Biochemist: The target is a 3-hydroxyacyl-CoA dehydrogenase family protein from Mameliella.

Target sequence: MTDPRQISTPAASLPQVESAAVVGAGTMGLGIAMASARGGVPTFLVDTSEDRLTQAMAEATAFFDRSLAKGKLTPEARDAAVTNIRTTTRLDALAGTDLVIEAIFEDMEAKAALIGELDRVCGQETILASNTSPLSITRIGAHSTRPKGWSACISACPPS

Starting minibinder: DLGLGPILLKYDEEKKTISVALIFFFIDEDGLPAMLQIPPREIPFDDPEEFLDKVIEAAKEMVDAMHKEHPDLKEAKKIAEKFFEQLEQ

The predicted pose of the binder on its target:
Amino acid sequence: MTDPRQISTPAASLPQVESAAVVGAGTMGLGIAMASARGGVPTFLVDTSEDRLTQAMAEATAFFDRSLAKGKLTPEARDAAVTNIRTTTRLDALAGTDLVIEAIFEDMEAKAALIGELDRVCGQETILASNTSPLSITRIGAHSTRPKGWSACISACPPS
Amino acid sequence: DLGLGPILLKYDEEKKTISVALIFFFIDEDGLPAMLQIPPREIPFDDPEEFLDKVIEAAKEMVDAMHKEHPDLKEAKKIAEKFFEQLEQ
């Protein structure tokens, strides 16, 4: 008799995100990567510019160091958060990632091209999310483009 | 301000259900970037015209349950409420 509490159900359960990537190292993308990394999720930060990635990592490190100095982080939490952010300029490094978030400029043509490339490079298990209009939830629910994968809409918070 | 209210959806054609999960990226009370993953909920889905309403209803219930368990996560609740307002327009 199979124990109903130990069900091996391959495609039916919702995953907890254990690895992430953020494409676009602007202010929004860096913030998402920092949040994910501090949350204990190894995160790639991706941008076409090596200089931007170097600057973004310096900004993140300085931010966490200031938070440590204010007593808002322990040294262990600061180290973990920094270590959980890795940078790359290559999209093919994102194969096997649980969640990939597009956070580039609001340029619909560029966003569409990027999502198409990510769809090609990432496996069907990878959740692809775009930082776009909240109305994309309706489109995702009505027109799933990944037959076995999750559909996601990640919207920027409205201006506060 | 980081405030993202991501909704993850998966449709199960055999069960006629949608699974809904929420992941928030926000700035917490200490001014630090934070991530919260809310365990998924499965809802019935047999009428495409009710899709958005059912997803929003489930998401609001999931946020309310999160807030009861973690009342200190006020910023995540604020972000979710703003996100739901935009979806309902």

All structures and outcomes here are predictions, untested by experiment.

What happens when the first trial changes binder Asp28 to Ile and Lys82 to Arg?

Structural biologist: The pair is predicted to be damaging, so the starting design remains the template. Asp28 forms a salt bridge with target Arg38, which uncharged Ile only grazes. That loss probably matters, although Arg82, with little target contact, may contribute.

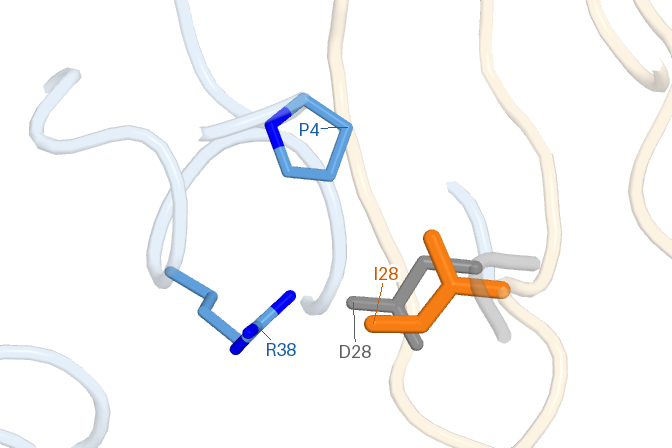
Binder Asp28 (gray) to Ile (orange), with target Pro4 and Arg38 (blue). Here and below, any dashes link polar atoms that lie close in one sampled model; the text goes by what most predictions agree on, which may be fewer bonds.

Biochemist: What about Lys10 to Trp and Ala34 to Tyr?

Structural biologist: They are predicted to be strongly deleterious. Lys10 originally rests against target Leu14, and Ala34 skims target Ala35 and Arg38. The variant cannot be placed reliably, so contacts offer no explanation.

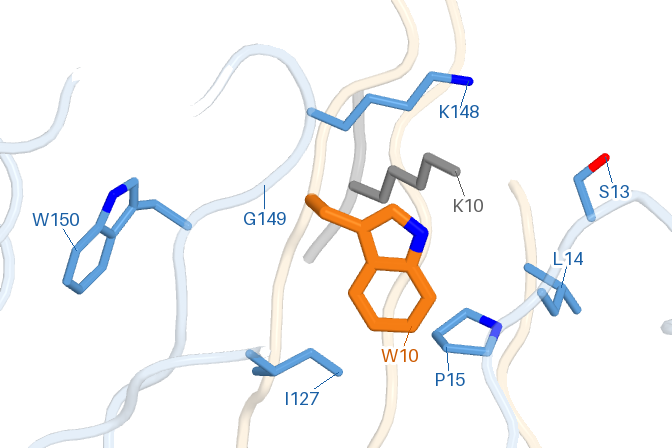
Lys10 to Trp, with target Leu14, Ile127 and Trp150.

Biochemist: And Glu14 to Asp with Phe83 to Met?

Structural biologist: This trial is predicted to be beneficial, and both substitutions enter the template. On the binder's second helix, residue 83 moves from target Ser155 to Ala156. Flexible Met may fit better, but its effect is not isolated from that of loop residue 14, which makes no lasting contact.

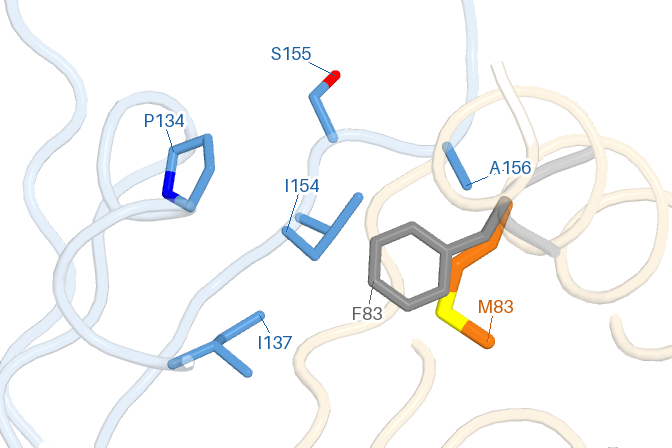
Phe83 to Met, with target Ser155 and Ala156.

Biochemist: How do Leu32 to Phe and Glu61 to Gln fare?

Structural biologist: Together they are predicted to be severely damaging. Leu32, on the third strand, meets target Arg38, Lys72 and Leu73. Phe reaches target Phe63, Phe64 and Ser67, but both it and binder Asp30 lose their packing against Lys72. The ring may unsettle this patch; residue 61 has no persistent contact.

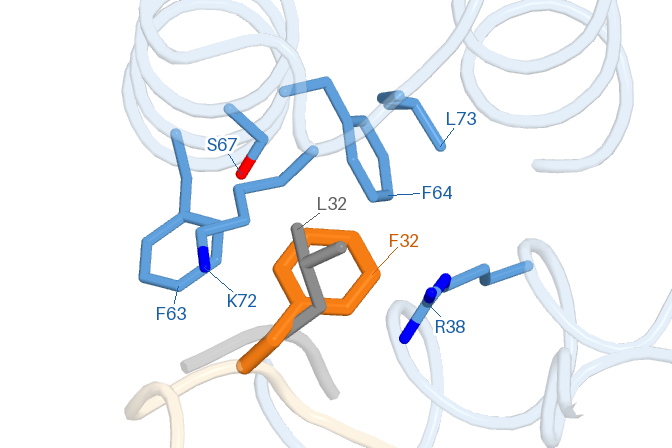
Leu32 to Phe, with target Arg38, Phe63, Phe64 and Lys72.

Biochemist: What of Pro6 to Gln and Gln86 to Met?

Structural biologist: Predicted to be advantageous, the pair is carried forward. On the first strand, Gln6 keeps contact with target Cys153 and hydrogen-bonds to Ser155, while binder Gly5 gains a backbone bond to target Ala156. Removing proline may ease strand pairing. Met86 could also help, settling against target Pro134 and Ala156 where Gln made only glancing contact.

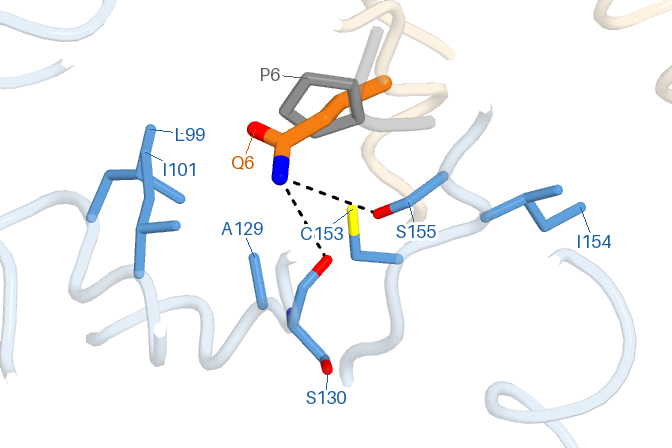
Pro6 to Gln, with target Cys153 and Ser155.

Biochemist: And Phe25 to Asn with Leu87 to Trp?

Structural biologist: That is predicted to be deleterious. From the second strand, Phe25 nestles among target Ile32, Ala35, Ser36 and Ile101; small, polar Asn retains only Ala35. Vacating this largely hydrophobic patch probably outweighs Trp87's added contacts with target Pro134 and Ala156.

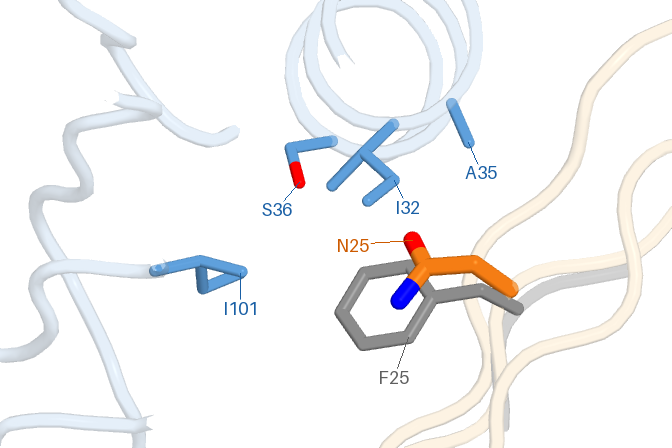
Phe25 to Asn, with target Ile32, Ala35, Ser36 and Ile101.

Biochemist: What about Leu4 to Phe and Phe25 to Leu?

Structural biologist: These are also predicted to be damaging. Phe4 trades target Asn131 for Ile101 and Ala156, while Leu25, like Asn, keeps only target Ala35. Hydrophobicity alone therefore seems insufficient at position 25, although neither replacement appears by itself.

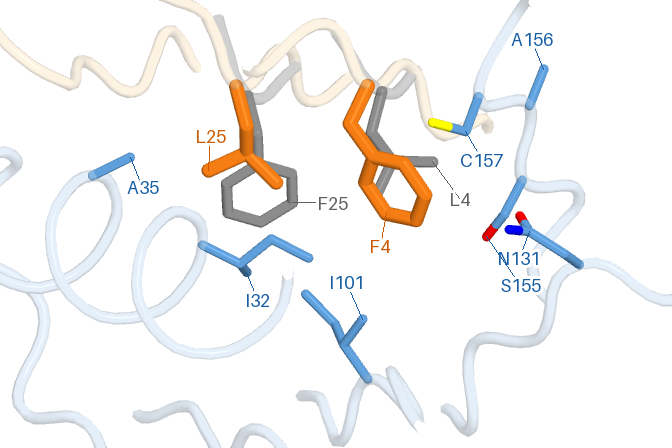
Leu4 to Phe and Phe25 to Leu, with target Ile32, Ala35 and Ile101.

Biochemist: What follows from Gln6 to Leu and Met86 to Glu?

Structural biologist: The effect is predicted to be neutral, and the template stays. Leu6 exchanges the hydrogen bond to target Ser155 for hydrophobic contacts with Leu99, Ile101 and Ile154. Glu86 loses Met's packing but bonds to that serine. The binder shifts and its strand pairing changes, so gains may offset losses.

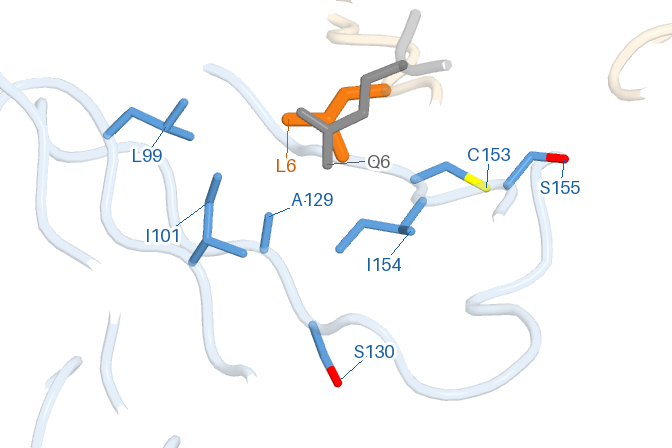
Gln6 to Leu, with target Leu99, Ile101, Ile154 and Ser155.

Biochemist: And Leu4 to Asn with Met35 to Glu?

Structural biologist: This combination is predicted to be highly deleterious. Asn4 hydrogen-bonds to target Asn131 but gives up Leu's packing with Ile32 and Cys157. Glu35 keeps target Ser36 while losing Ala35, Gly39 and Val41. Both sites appear to prefer nonpolar side chains.

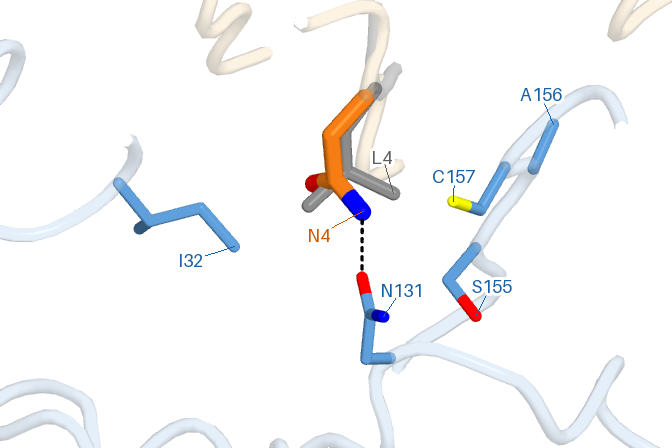
Leu4 to Asn, with target Ile32, Asn131 and Cys157.

Biochemist: How about Ala21 to Leu and Asp28 to Glu?

Structural biologist: They are predicted to be tolerated, but are not adopted. Leu21 loses Ala's contact with target Leu14 and only brushes the following residues. Glu28 preserves the salt bridge to target Arg38, suggesting that charge matters more than length there.

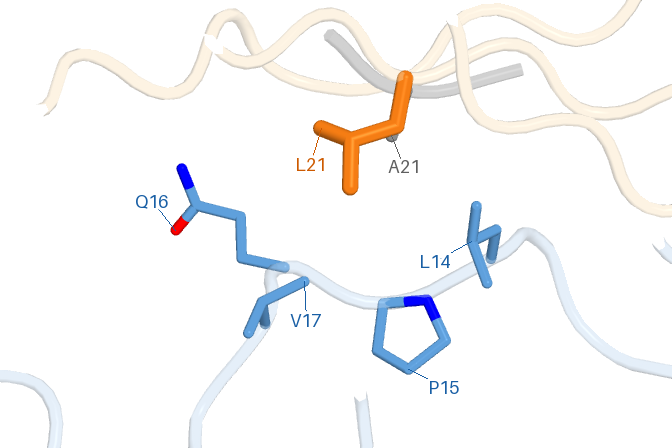
Ala21 to Leu, with target Leu14, Pro15, Gln16 and Val17.

Biochemist: What do Leu9 to Arg and Ala34 to Pro do?

Structural biologist: The result is predicted to be strongly damaging. Leu9 lies against target Ala152 and Ile154. With Arg, the backbone bond moves from Ala152 to target Ser151, and the binder shifts. Charge may suit this spot poorly, but Pro34, despite contacting target Arg5, Ala35 and Arg38, could also distort its own strand.

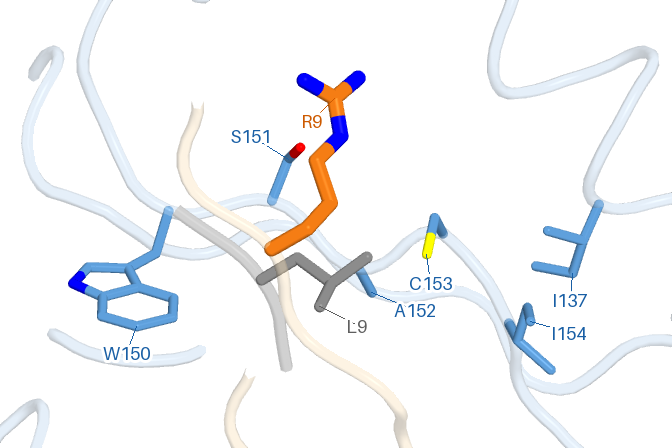
Leu9 to Arg, with target Ser151, Ala152 and Ile154.

Biochemist: And Gly3 to Phe with Leu32 to Pro?

Structural biologist: That trial is predicted to be severely deleterious. Residue 3 merely skirts the target either way. Pro32 loses target Ser67, and binder Asp28 loses its salt bridge to target Arg38. Proline may deform the third strand, though replacing flexible Gly3 could also carry a cost.

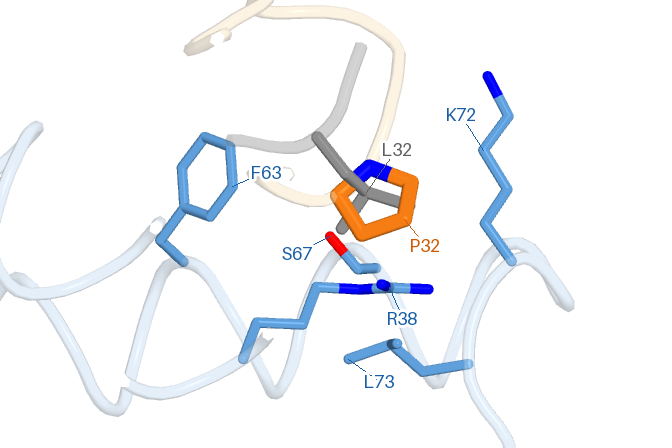
Leu32 to Pro, with target Arg38, Ser67, Lys72 and Leu73.

Biochemist: What about Pro40 to Ala and Phe51 to Trp?

Structural biologist: The pair is predicted to be beneficial and joins the template. Loop residue 40 still meets target Leu14, and residue 51, on the first helix, still meets target Trp150. Binder Leu9 now reaches Trp150 too, hinting at snugger packing, but the contacts cannot say which substitution helps.

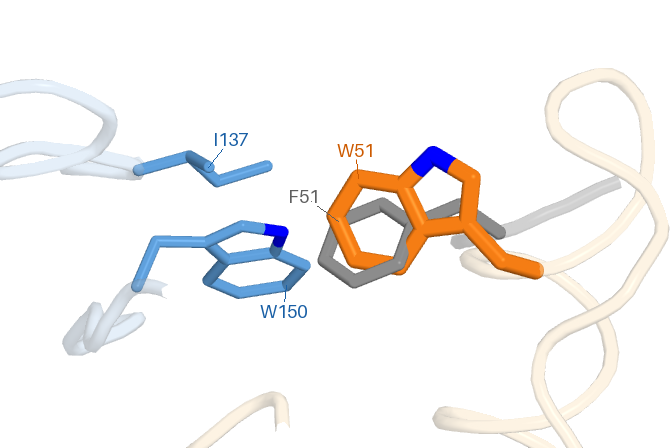
Phe51 to Trp, with target Ile137 and Trp150.

Biochemist: How do Glu42 to Thr and Trp51 to Leu compare?

Structural biologist: They are predicted to be neutral, leaving the template unchanged. Leu51 keeps target Trp150 and adds Ile137, so an aromatic ring seems unnecessary here. Thr42 lightly brushes target Ser13, whereas Glu has no stable contact.

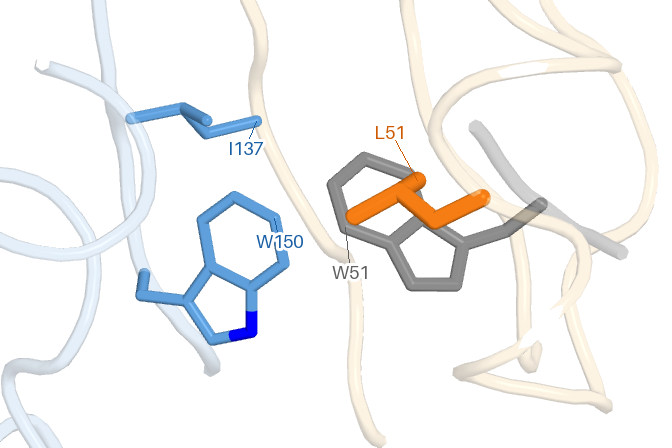
Trp51 to Leu, with target Ile137 and Trp150.

Biochemist: And Glu42 to Thr with Glu50 to Lys?

Structural biologist: Although predicted to be tolerated, these are not kept. Thr42 again just grazes target Ser13, and loop residue 50 makes no lasting contact with either charge, which probably explains the indifference.

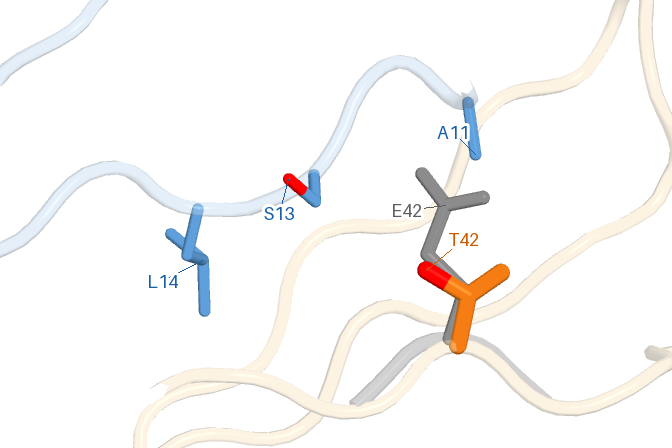
Glu42 to Thr, with target Ala11, Ser13 and Leu14.

Biochemist: What of Lys10 to Pro and Ala34 to Gln?

Structural biologist: This pairing is predicted to be damaging. Pro10 contacts target Ile127 but forfeits the template's salt bridge to target Glu125, and binder Glu13 loses its backbone bond to target Lys148. Lost charge or a disturbed strand could be responsible, as could Gln34, which now meets target Arg5.

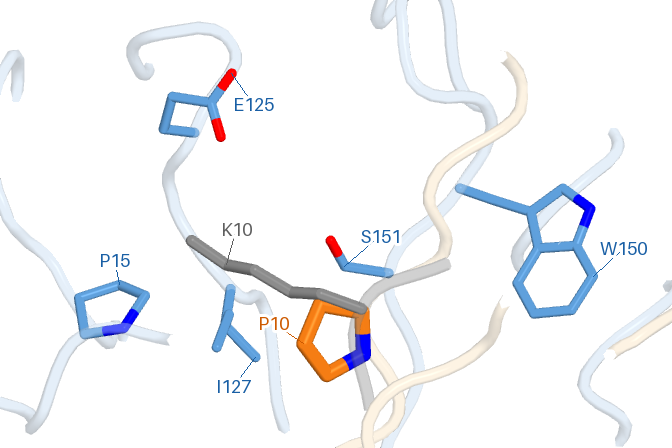
Lys10 to Pro, with target Glu125, Ile127 and Trp150.

Biochemist: Which design is best overall?

Structural biologist: The template carrying Pro6 to Gln, Glu14 to Asp, Pro40 to Ala, Phe51 to Trp, Phe83 to Met and Gln86 to Met. Together these are predicted to be strongly advantageous over the start, with a confidently modelled interface.

Final sequence: DLGLGQILLKYDEDKKTISVALIFFFIDEDGLPAMLQIPAREIPFDDPEEWLDKVIEAAKEMVDAMHKEHPDLKEAKKIAEKMFEMLEQ

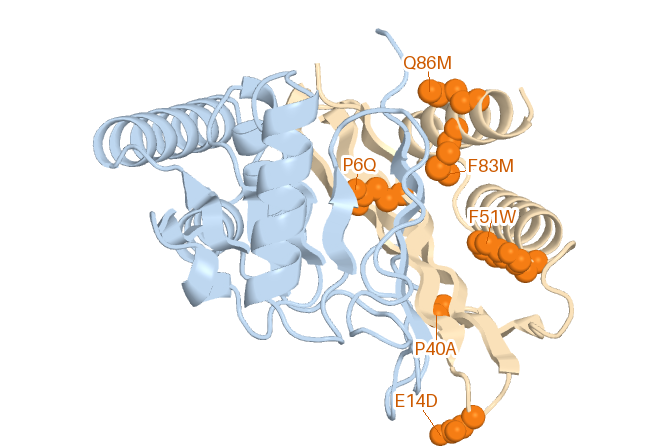
The final complex, with the target pale blue, the binder pale orange and side chains that differ from the start as orange spheres.

Biochemist: What does this target want from a binder?

Structural biologist: The predictions favor backbone pairing from binder Gly5 through Glu13 along the target's Lys148 to Ala156 segment, supported by nonpolar Leu4 and Leu9 and by Lys10 opposite target Glu125. Against the target's helices, they favor aromatic Phe25, hydrophobic Leu32 and Met35, and an acidic residue 28 facing target Arg38. Near target Trp150, binder position 51 accepts Trp or Leu. Gln6, Met83 and Met86 belong to beneficial pairs, though positions 6 and 86 allow alternatives, as do the peripheral 42 and 50.

They disfavor polar or charged replacements at binder positions 4, 9, 25 and 35, shrinking Phe25, removing the charge at 28, proline at 10 or 32, and aromatic bulk at either. Every replacement of Ala34 also occurs in a damaging trial. Because all substitutions come in pairs, each single-position preference remains an inference.